The starting design is a 64-residue minibinder modelled against a phosphoglycerate mutase from the Parcubacteria group.

Target sequence: MRNKYILMRHGETKYQANKSNILYPQKEQFSLPITKRAEKGIKQTAKKFKSVDLIFASDYYRTKQTANIVAKKLGKKVFFDKRLRDTNFGIFSGKPDPEHREYFSSKMQRFSKRPPGGDSWRDIKKRAVDFIKEIDKKYKDKTILIVSHADPLWLLAGYIKGLKEKQLLEKRNPKQLWLEVGQIIKP

Starting binder: MLDPNDPKYAPFAAEAREALAELVAGTKVTSPIGVDVAADDGNYVVLELEPDGEQTLYIEENKN

The two are predicted to dock like this:
Amino acid sequence: MRNKYILMRHGETKYQANKSNILYPQKEQFSLPITKRAEKGIKQTAKKFKSVDLIFASDYYRTKQTANIVAKKLGKKVFFDKRLRDTNFGIFSGKPDPEHREYFSSKMQRFSKRPPGGDSWRDIKKRAVDFIKEIDKKYKDKTILIVSHADPLWLLAGYIKGLKEKQLLEKRNPKQLWLEVGQIIKP
Amino acid sequence: MLDPNDPKYAPFAAEAREALAELVAGTKVTSPIGVDVAADDGNYVVLELEPDGEQTLYIEENKN
């Protein structure tokens, strides 16, 4: 990679605050805000950034809100790109998470199998990696913040580190490459 | 419902156009992209660009 990447997951929404097991409904992606607690936490996190040249985000409201809080502190603009969107859960959008999990015979199957109308992990990786390759070709020696969702960021981290799918799945946890809300990593 | 052509948004729309033009300079746009610019009223002036060159300007109300 020709640039330094900082990966940040959007702040807490009501679904984390209420410990909901509902997969995000598609109708809420452009209206669902982060919590007021998340706003305060992101403002504190933003104070810790020393140098960020460019900020890119998913165009979902929660990621744009998170990115704009950081951008305001740093005097930067937020560019958004649809390739950074969260997993499309297809027919399971708005449903309890266990219904989606039970659709698959294993977590490894999620790399290749799509829920009807939705994304596999390879689908997400393809669009997210297409984005970062384009940005890495255009810019050199920049520090670039990417504000997105847990699965796209986890897949991007795997790509940056050169991990194979099995290795990446072994690192799918909050202590390694699967970010909690509001957290950052520098892969 | 908010009118992006309201004069109070004009400087922020100009800023959005300049920023997006700089981002895409010398490249072929292959995916929809855009930029948010914070306006003085707390809302966002949003400019989107499609691969076919179509631009859409709108106001995103700040719900927080």

The binder's first strand pairs with a target strand, Gly34 and Asp36 making backbone hydrogen bonds to the target's Phe80 and Val78. The binder's helix lies over the target's Lys77 and Phe79, while its second strand covers Phe80. All structures and binding effects described here are computed estimates that only experiments could confirm. Below, mutated residues belong to the binder and their contact partners to the target.

## Positions 31, 38 and 48

The first mutant has tryptophan in place of Ser31, glutamine in place of Ala38 and valine in place of Glu48. Loop residue Ser31 rests against Arg83; in the strands, Ala38 has no steady partner and Glu48 lies on Phe80.

The combination is predicted to improve binding and becomes the current lead. Trp31 keeps Arg83 and hydrogen-bonds to Asp130, Gln38 grazes Lys72, and Val48 stays on Phe80. Valine may suit that ring better than a carboxylate does, but the individual contributions cannot be separated.

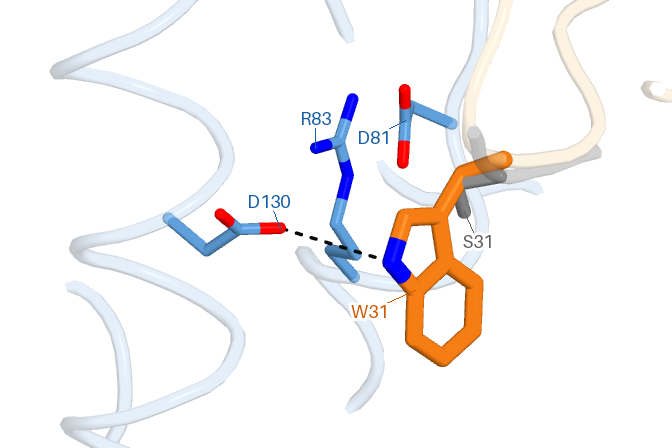
Tryptophan (orange, new) in place of Ser31 (gray, old), with target Asp81, Arg83 and Asp130 (blue). The close-ups each come from a single predicted structure, whose polar contacts are dashed; a bond that most other predictions lack is treated as absent in the text.

## Positions 15 and 36

Isoleucine goes in place of helix residue Glu15, which forms a salt bridge with Lys77, and lysine in place of Asp36, whose partners include Lys64 and Asn68.

This pair is predicted to destabilize the complex greatly. No reliable binding arrangement emerges, plausibly because both salt bridges to target lysines are removed.

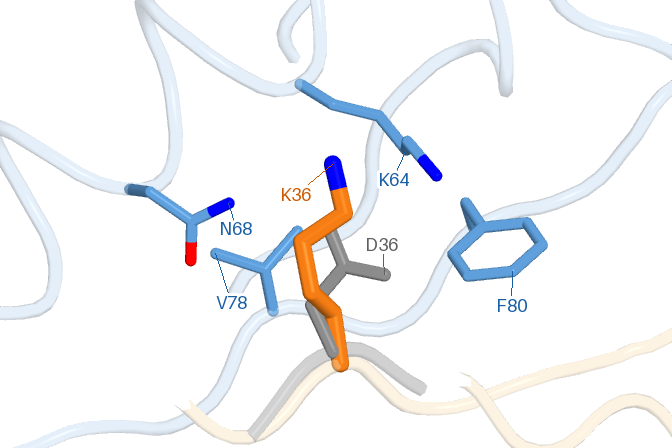
Lysine in place of Asp36, overlaid on the lead's pose, with target Lys64, Asn68, Val78 and Phe80.

## Position 32

Here methionine stands in place of Pro32, a loop residue touching Lys82.

Binding is predicted to improve greatly, making this the current lead. Met32 contacts Asp59, Phe80 and Lys82 and forms a backbone hydrogen bond with Lys82. Unlike proline, methionine has an amide hydrogen to donate, so it probably extends the strand pairing while adding nonpolar contact. Neighbouring Trp31 exchanges its bond to Asp130 for contact with Arg127.

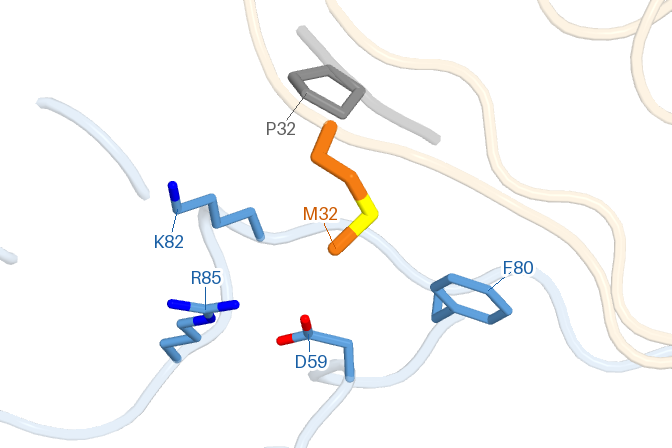
Methionine in place of Pro32, with target Asp59, Phe80, Lys82 and Arg85.

## Positions 34 and 60

This mutant carries tryptophan in place of Gly34, which pairs with Phe80, and isoleucine in place of third-strand Glu60, which forms a salt bridge with Lys64.

A large predicted destabilization follows. The binder's placement becomes uncertain; the indole may crowd the paired strands, and isoleucine cannot replace the lost charge.

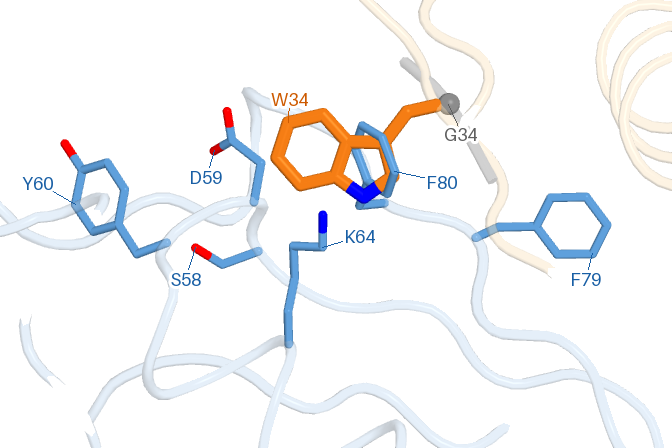
Tryptophan in place of Gly34, overlaid on the lead's pose, with target Ser58, Asp59, Tyr60, Lys64, Phe79 and Phe80.

## Positions 15, 23 and 35

The mutations are tryptophan in place of Glu15, phenylalanine in place of Leu23 and tyrosine in place of Val35. Glu15 pairs with Lys77, helix residue Leu23 nestles against Phe56, Phe79 and Tyr139, and Val35 touches Lys77 and Phe79.

Together they are predicted to impair binding severely. No dependable pose is found, perhaps because the rings overfill the space around Phe79.

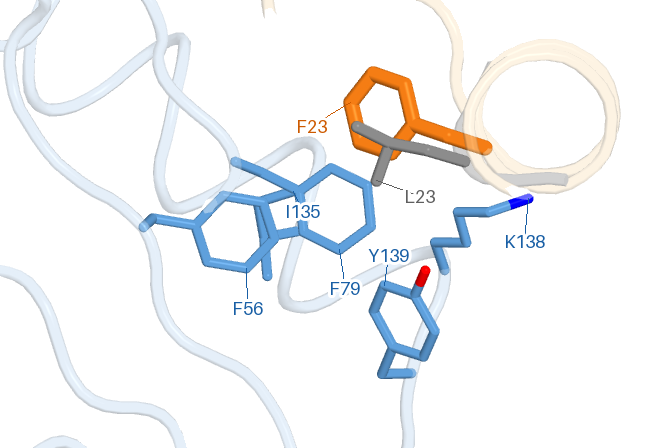
Phenylalanine in place of Leu23, overlaid on the lead's pose, with target Phe56, Phe79, Ile135, Lys138 and Tyr139.

## Positions 15, 44 and 47

Glycine in place of Glu15, the partner of Lys77, accompanies phenylalanine in place of both Tyr44 and Leu47. These second-strand residues respectively contact Asn68 and brush Phe80.

The complex is predicted to be strongly destabilized. Both phenylalanines preserve the earlier contacts, whereas Gly15 hardly reaches Lys77. The missing salt bridge and glycine's poor helix propensity are plausible, though unproven, causes.

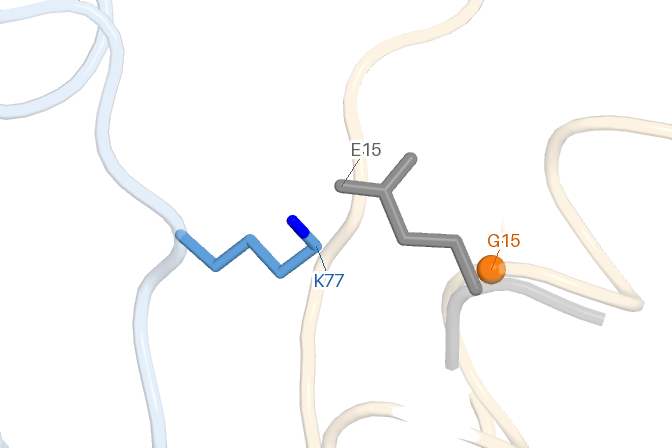
Glycine in place of Glu15, with target Lys77.

## Position 19

Serine is put in place of Ala19, whose methyl group faces Lys77 and Phe79 from the helix.

This mutation is predicted to impair binding sharply. No well-defined complex remains, suggesting that a hydroxyl is costly to bury against Phe79.

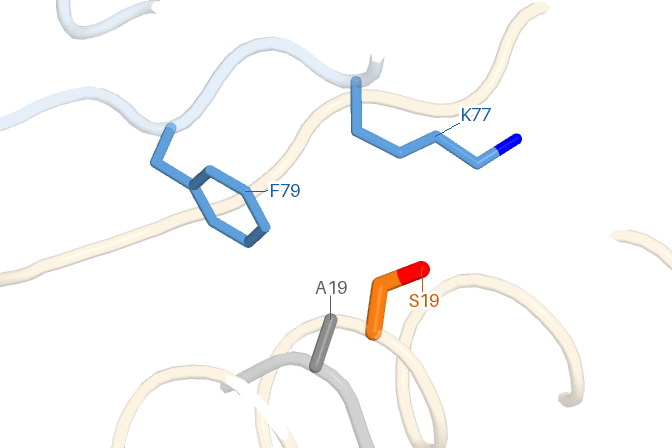
Serine in place of Ala19, with target Lys77 and Phe79.

## Position 36

Lysine in place of Asp36 now appears alone. The aspartate bonds with Lys64, Asn68 and the Val78 backbone, and touches Phe80.

The predicted result is a heavily destabilized complex. Its geometry is uncertain, but attraction to Lys64 has presumably become repulsion. This mutation could by itself account for the earlier result with Ile15.

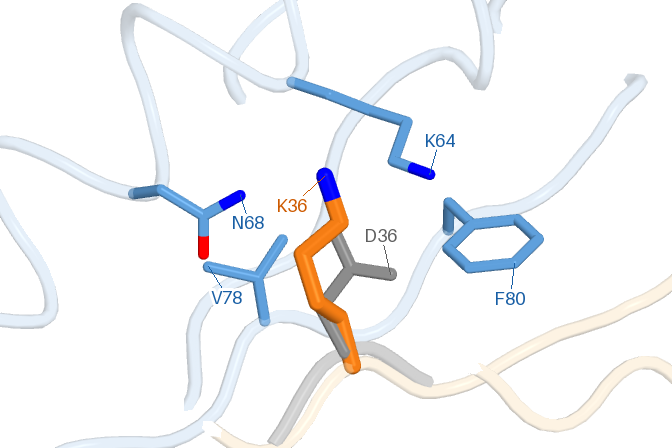
Lysine in place of Asp36, overlaid on the lead's pose, with target Lys64, Asn68, Val78 and Phe80.

## Position 32 again

Arginine goes in place of Met32, which lies against Asp59, Phe80 and Lys82.

Predicted binding is greatly impaired. There is no trustworthy pose, although arginine could make the same backbone bond. A positive charge probably fits poorly beside Phe80 and Lys82, even with Asp59 nearby.

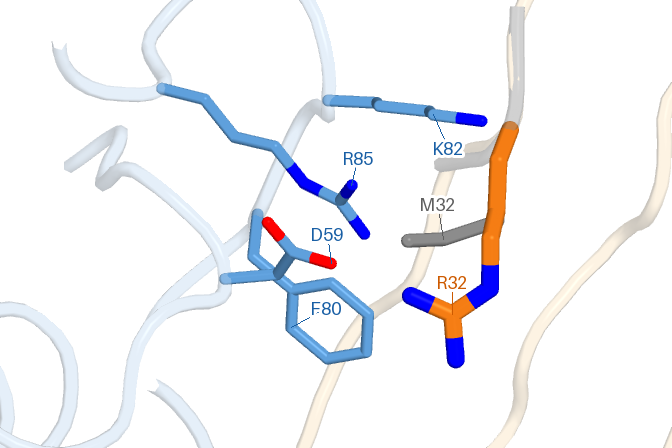
Arginine in place of Met32, overlaid on the lead's pose, with target Asp59, Phe80, Lys82 and Arg85.

## Positions 35, 36 and 37

The first strand receives methionine in place of Val35, valine in place of Asp36 and tryptophan in place of Val37. Both original valines touch Lys77, Val35 also meets Phe79, and Asp36 engages Lys64 and Asn68.

These mutations are predicted to destabilize the complex severely. The binder finds no clear position, possibly reflecting both added bulk and the lost carboxylate.

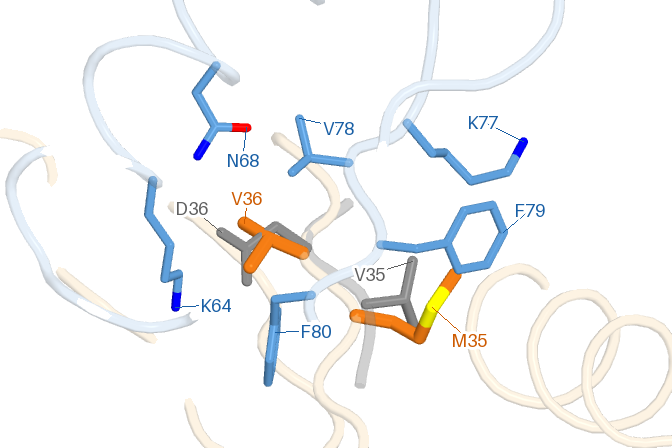
Valine in place of Asp36 and methionine in place of Val35, overlaid on the lead's pose, with target Lys64, Asn68, Lys77, Val78, Phe79 and Phe80.

## Positions 32, 35 and 47

This mutant combines glutamate in place of Met32, phenylalanine in place of Val35 and isoleucine in place of Leu47. Met32 spans Asp59, Phe80 and Lys82, Val35 contacts Lys77 and Phe79, and Leu47 skims Phe80.

Binding is predicted to be far worse. With no convincing pose, the cause stays open: Glu32 might repel Asp59, or Phe35 might crowd Phe79.

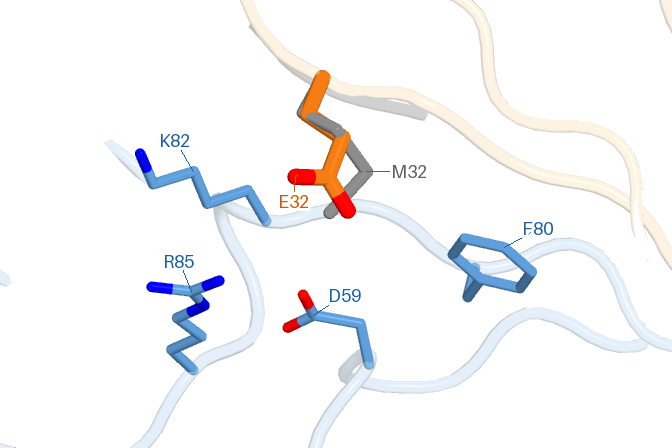
Glutamate in place of Met32, overlaid on the lead's pose, with target Asp59, Phe80, Lys82 and Arg85.

## Positions 27 and 36

Histidine stands in place of loop residue Thr27, which grazes Glu134, and phenylalanine in place of Asp36, the partner of Lys64 and Asn68.

A large loss of complex stability is predicted. His27 reaches Lys138, and Phe36 retains the backbone bond to Val78 but merely rests against Lys64 and Asn68. Trp31 and Met32 also lose contacts. Nonpolar packing seems a poor substitute for the aspartate's polar bonds, though His27 may contribute.

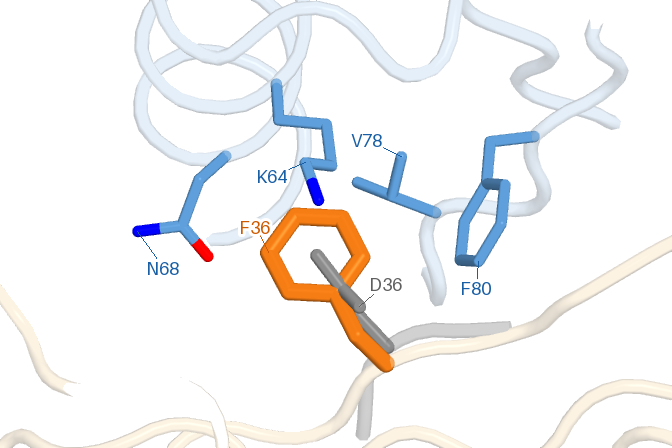
Phenylalanine in place of Asp36, with target Lys64, Asn68, Val78 and Phe80.

## Position 31

Lysine is put in place of Trp31, which lies against Lys82, Arg83 and Arg127.

The mutation is predicted to impair binding greatly. No credible pose results, most likely because another positive charge is repelled by this basic cluster.

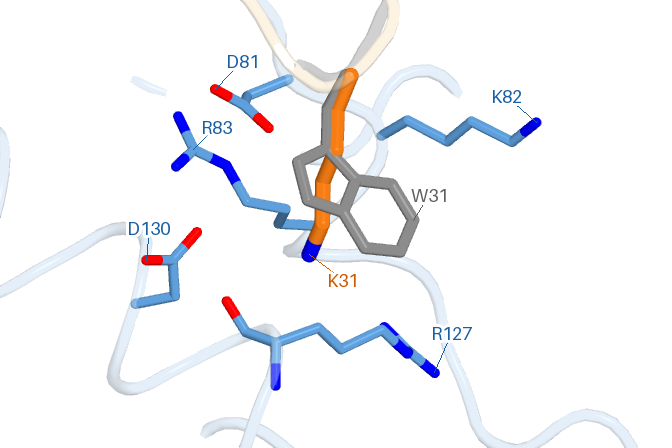
Lysine in place of Trp31, overlaid on the lead's pose, with target Asp81, Lys82, Arg83, Arg127 and Asp130.

## Positions 22, 34 and 60

Aspartate goes in place of both Glu22 and Gly34, and proline in place of Glu60. Helix residue Glu22 hydrogen-bonds through its backbone to Lys138, Gly34 pairs with Phe80, and Glu60 with Lys64.

The prediction is a strongly destabilized complex. The pose is unresolved; Asp34 may bury a charge between the strands, while Pro60 removes a salt bridge and could distort the sheet.

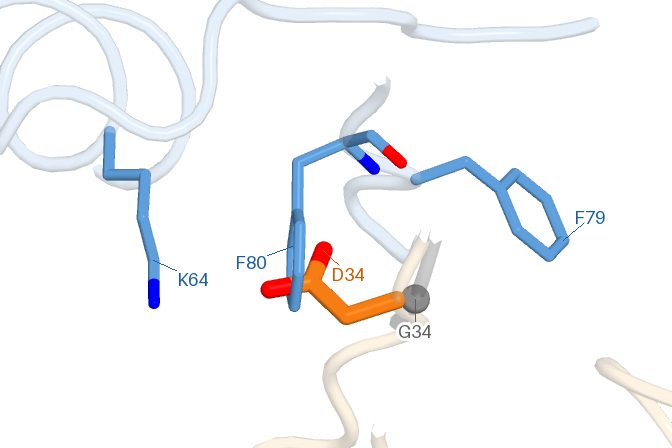
Aspartate in place of Gly34, overlaid on the lead's pose, with target Lys64, Phe79 and Phe80.

## Positions 31 and 37

Serine returns in place of Trp31, which contacts Lys82, Arg83 and Arg127, alongside isoleucine in place of Val37, which touches Lys77.

This mutant is predicted to stabilize the complex and becomes the current lead. Ser31 hydrogen-bonds to Asp81 and keeps Arg83, while Ile37 stays against Lys77. Either could supply the gain, but tryptophan appears dispensable here.

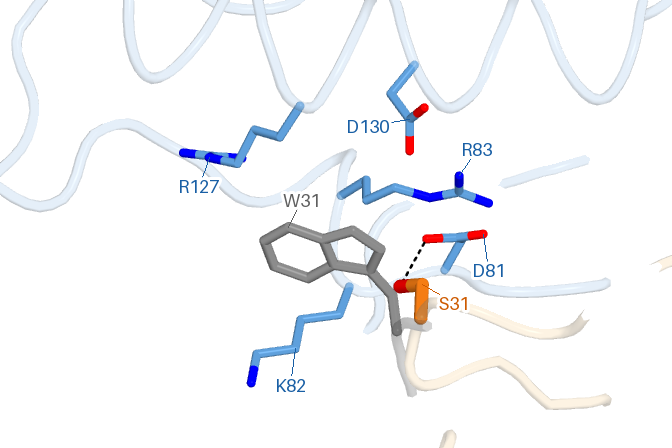
Serine in place of Trp31, with target Asp81, Lys82, Arg83, Arg127 and Asp130.

## What the target wants

That last lead is the best design overall, with a confidently modelled interface and predicted binding far better than the start. It carries Met32, Ile37, Gln38 and Val48.

Final binder: MLDPNDPKYAPFAAEAREALAELVAGTKVTSMIGVDIQADDGNYVVLVLEPDGEQTLYIEENKN

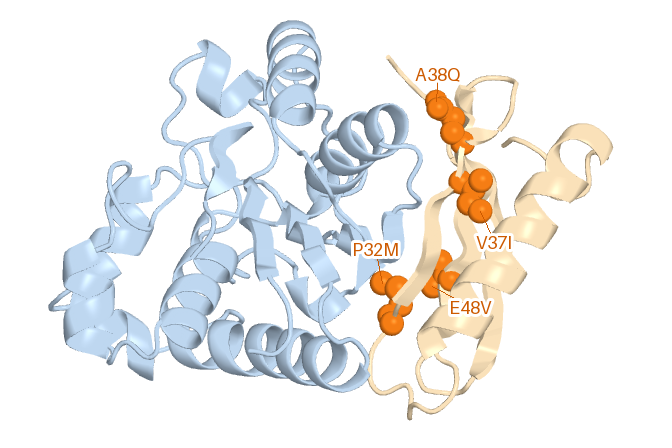
The final complex, with target pale blue, binder pale orange and side chains differing from the start as orange spheres.

The predictions favor backbone pairing along the target's Val78 to Lys82, supplied by binder Met32, Gly34 and Asp36. Single mutations give the firmest guidance for the binder: flexible, nonpolar methionine at 32, aspartate facing target Lys64 at 36, and alanine against target Phe79 at 19. Position 31 accepts uncharged serine or tryptophan.

Combined mutations suggest, less firmly, keeping the binder's Gly34, its acidic Glu15 and Glu60, and modest aliphatic side chains at 23, 35, 37 and 48. The predictions disfavor positive charge at 31, 32 or 36, a hydroxyl at 19, and probably large rings crowded against the target's Phe79 and Phe80.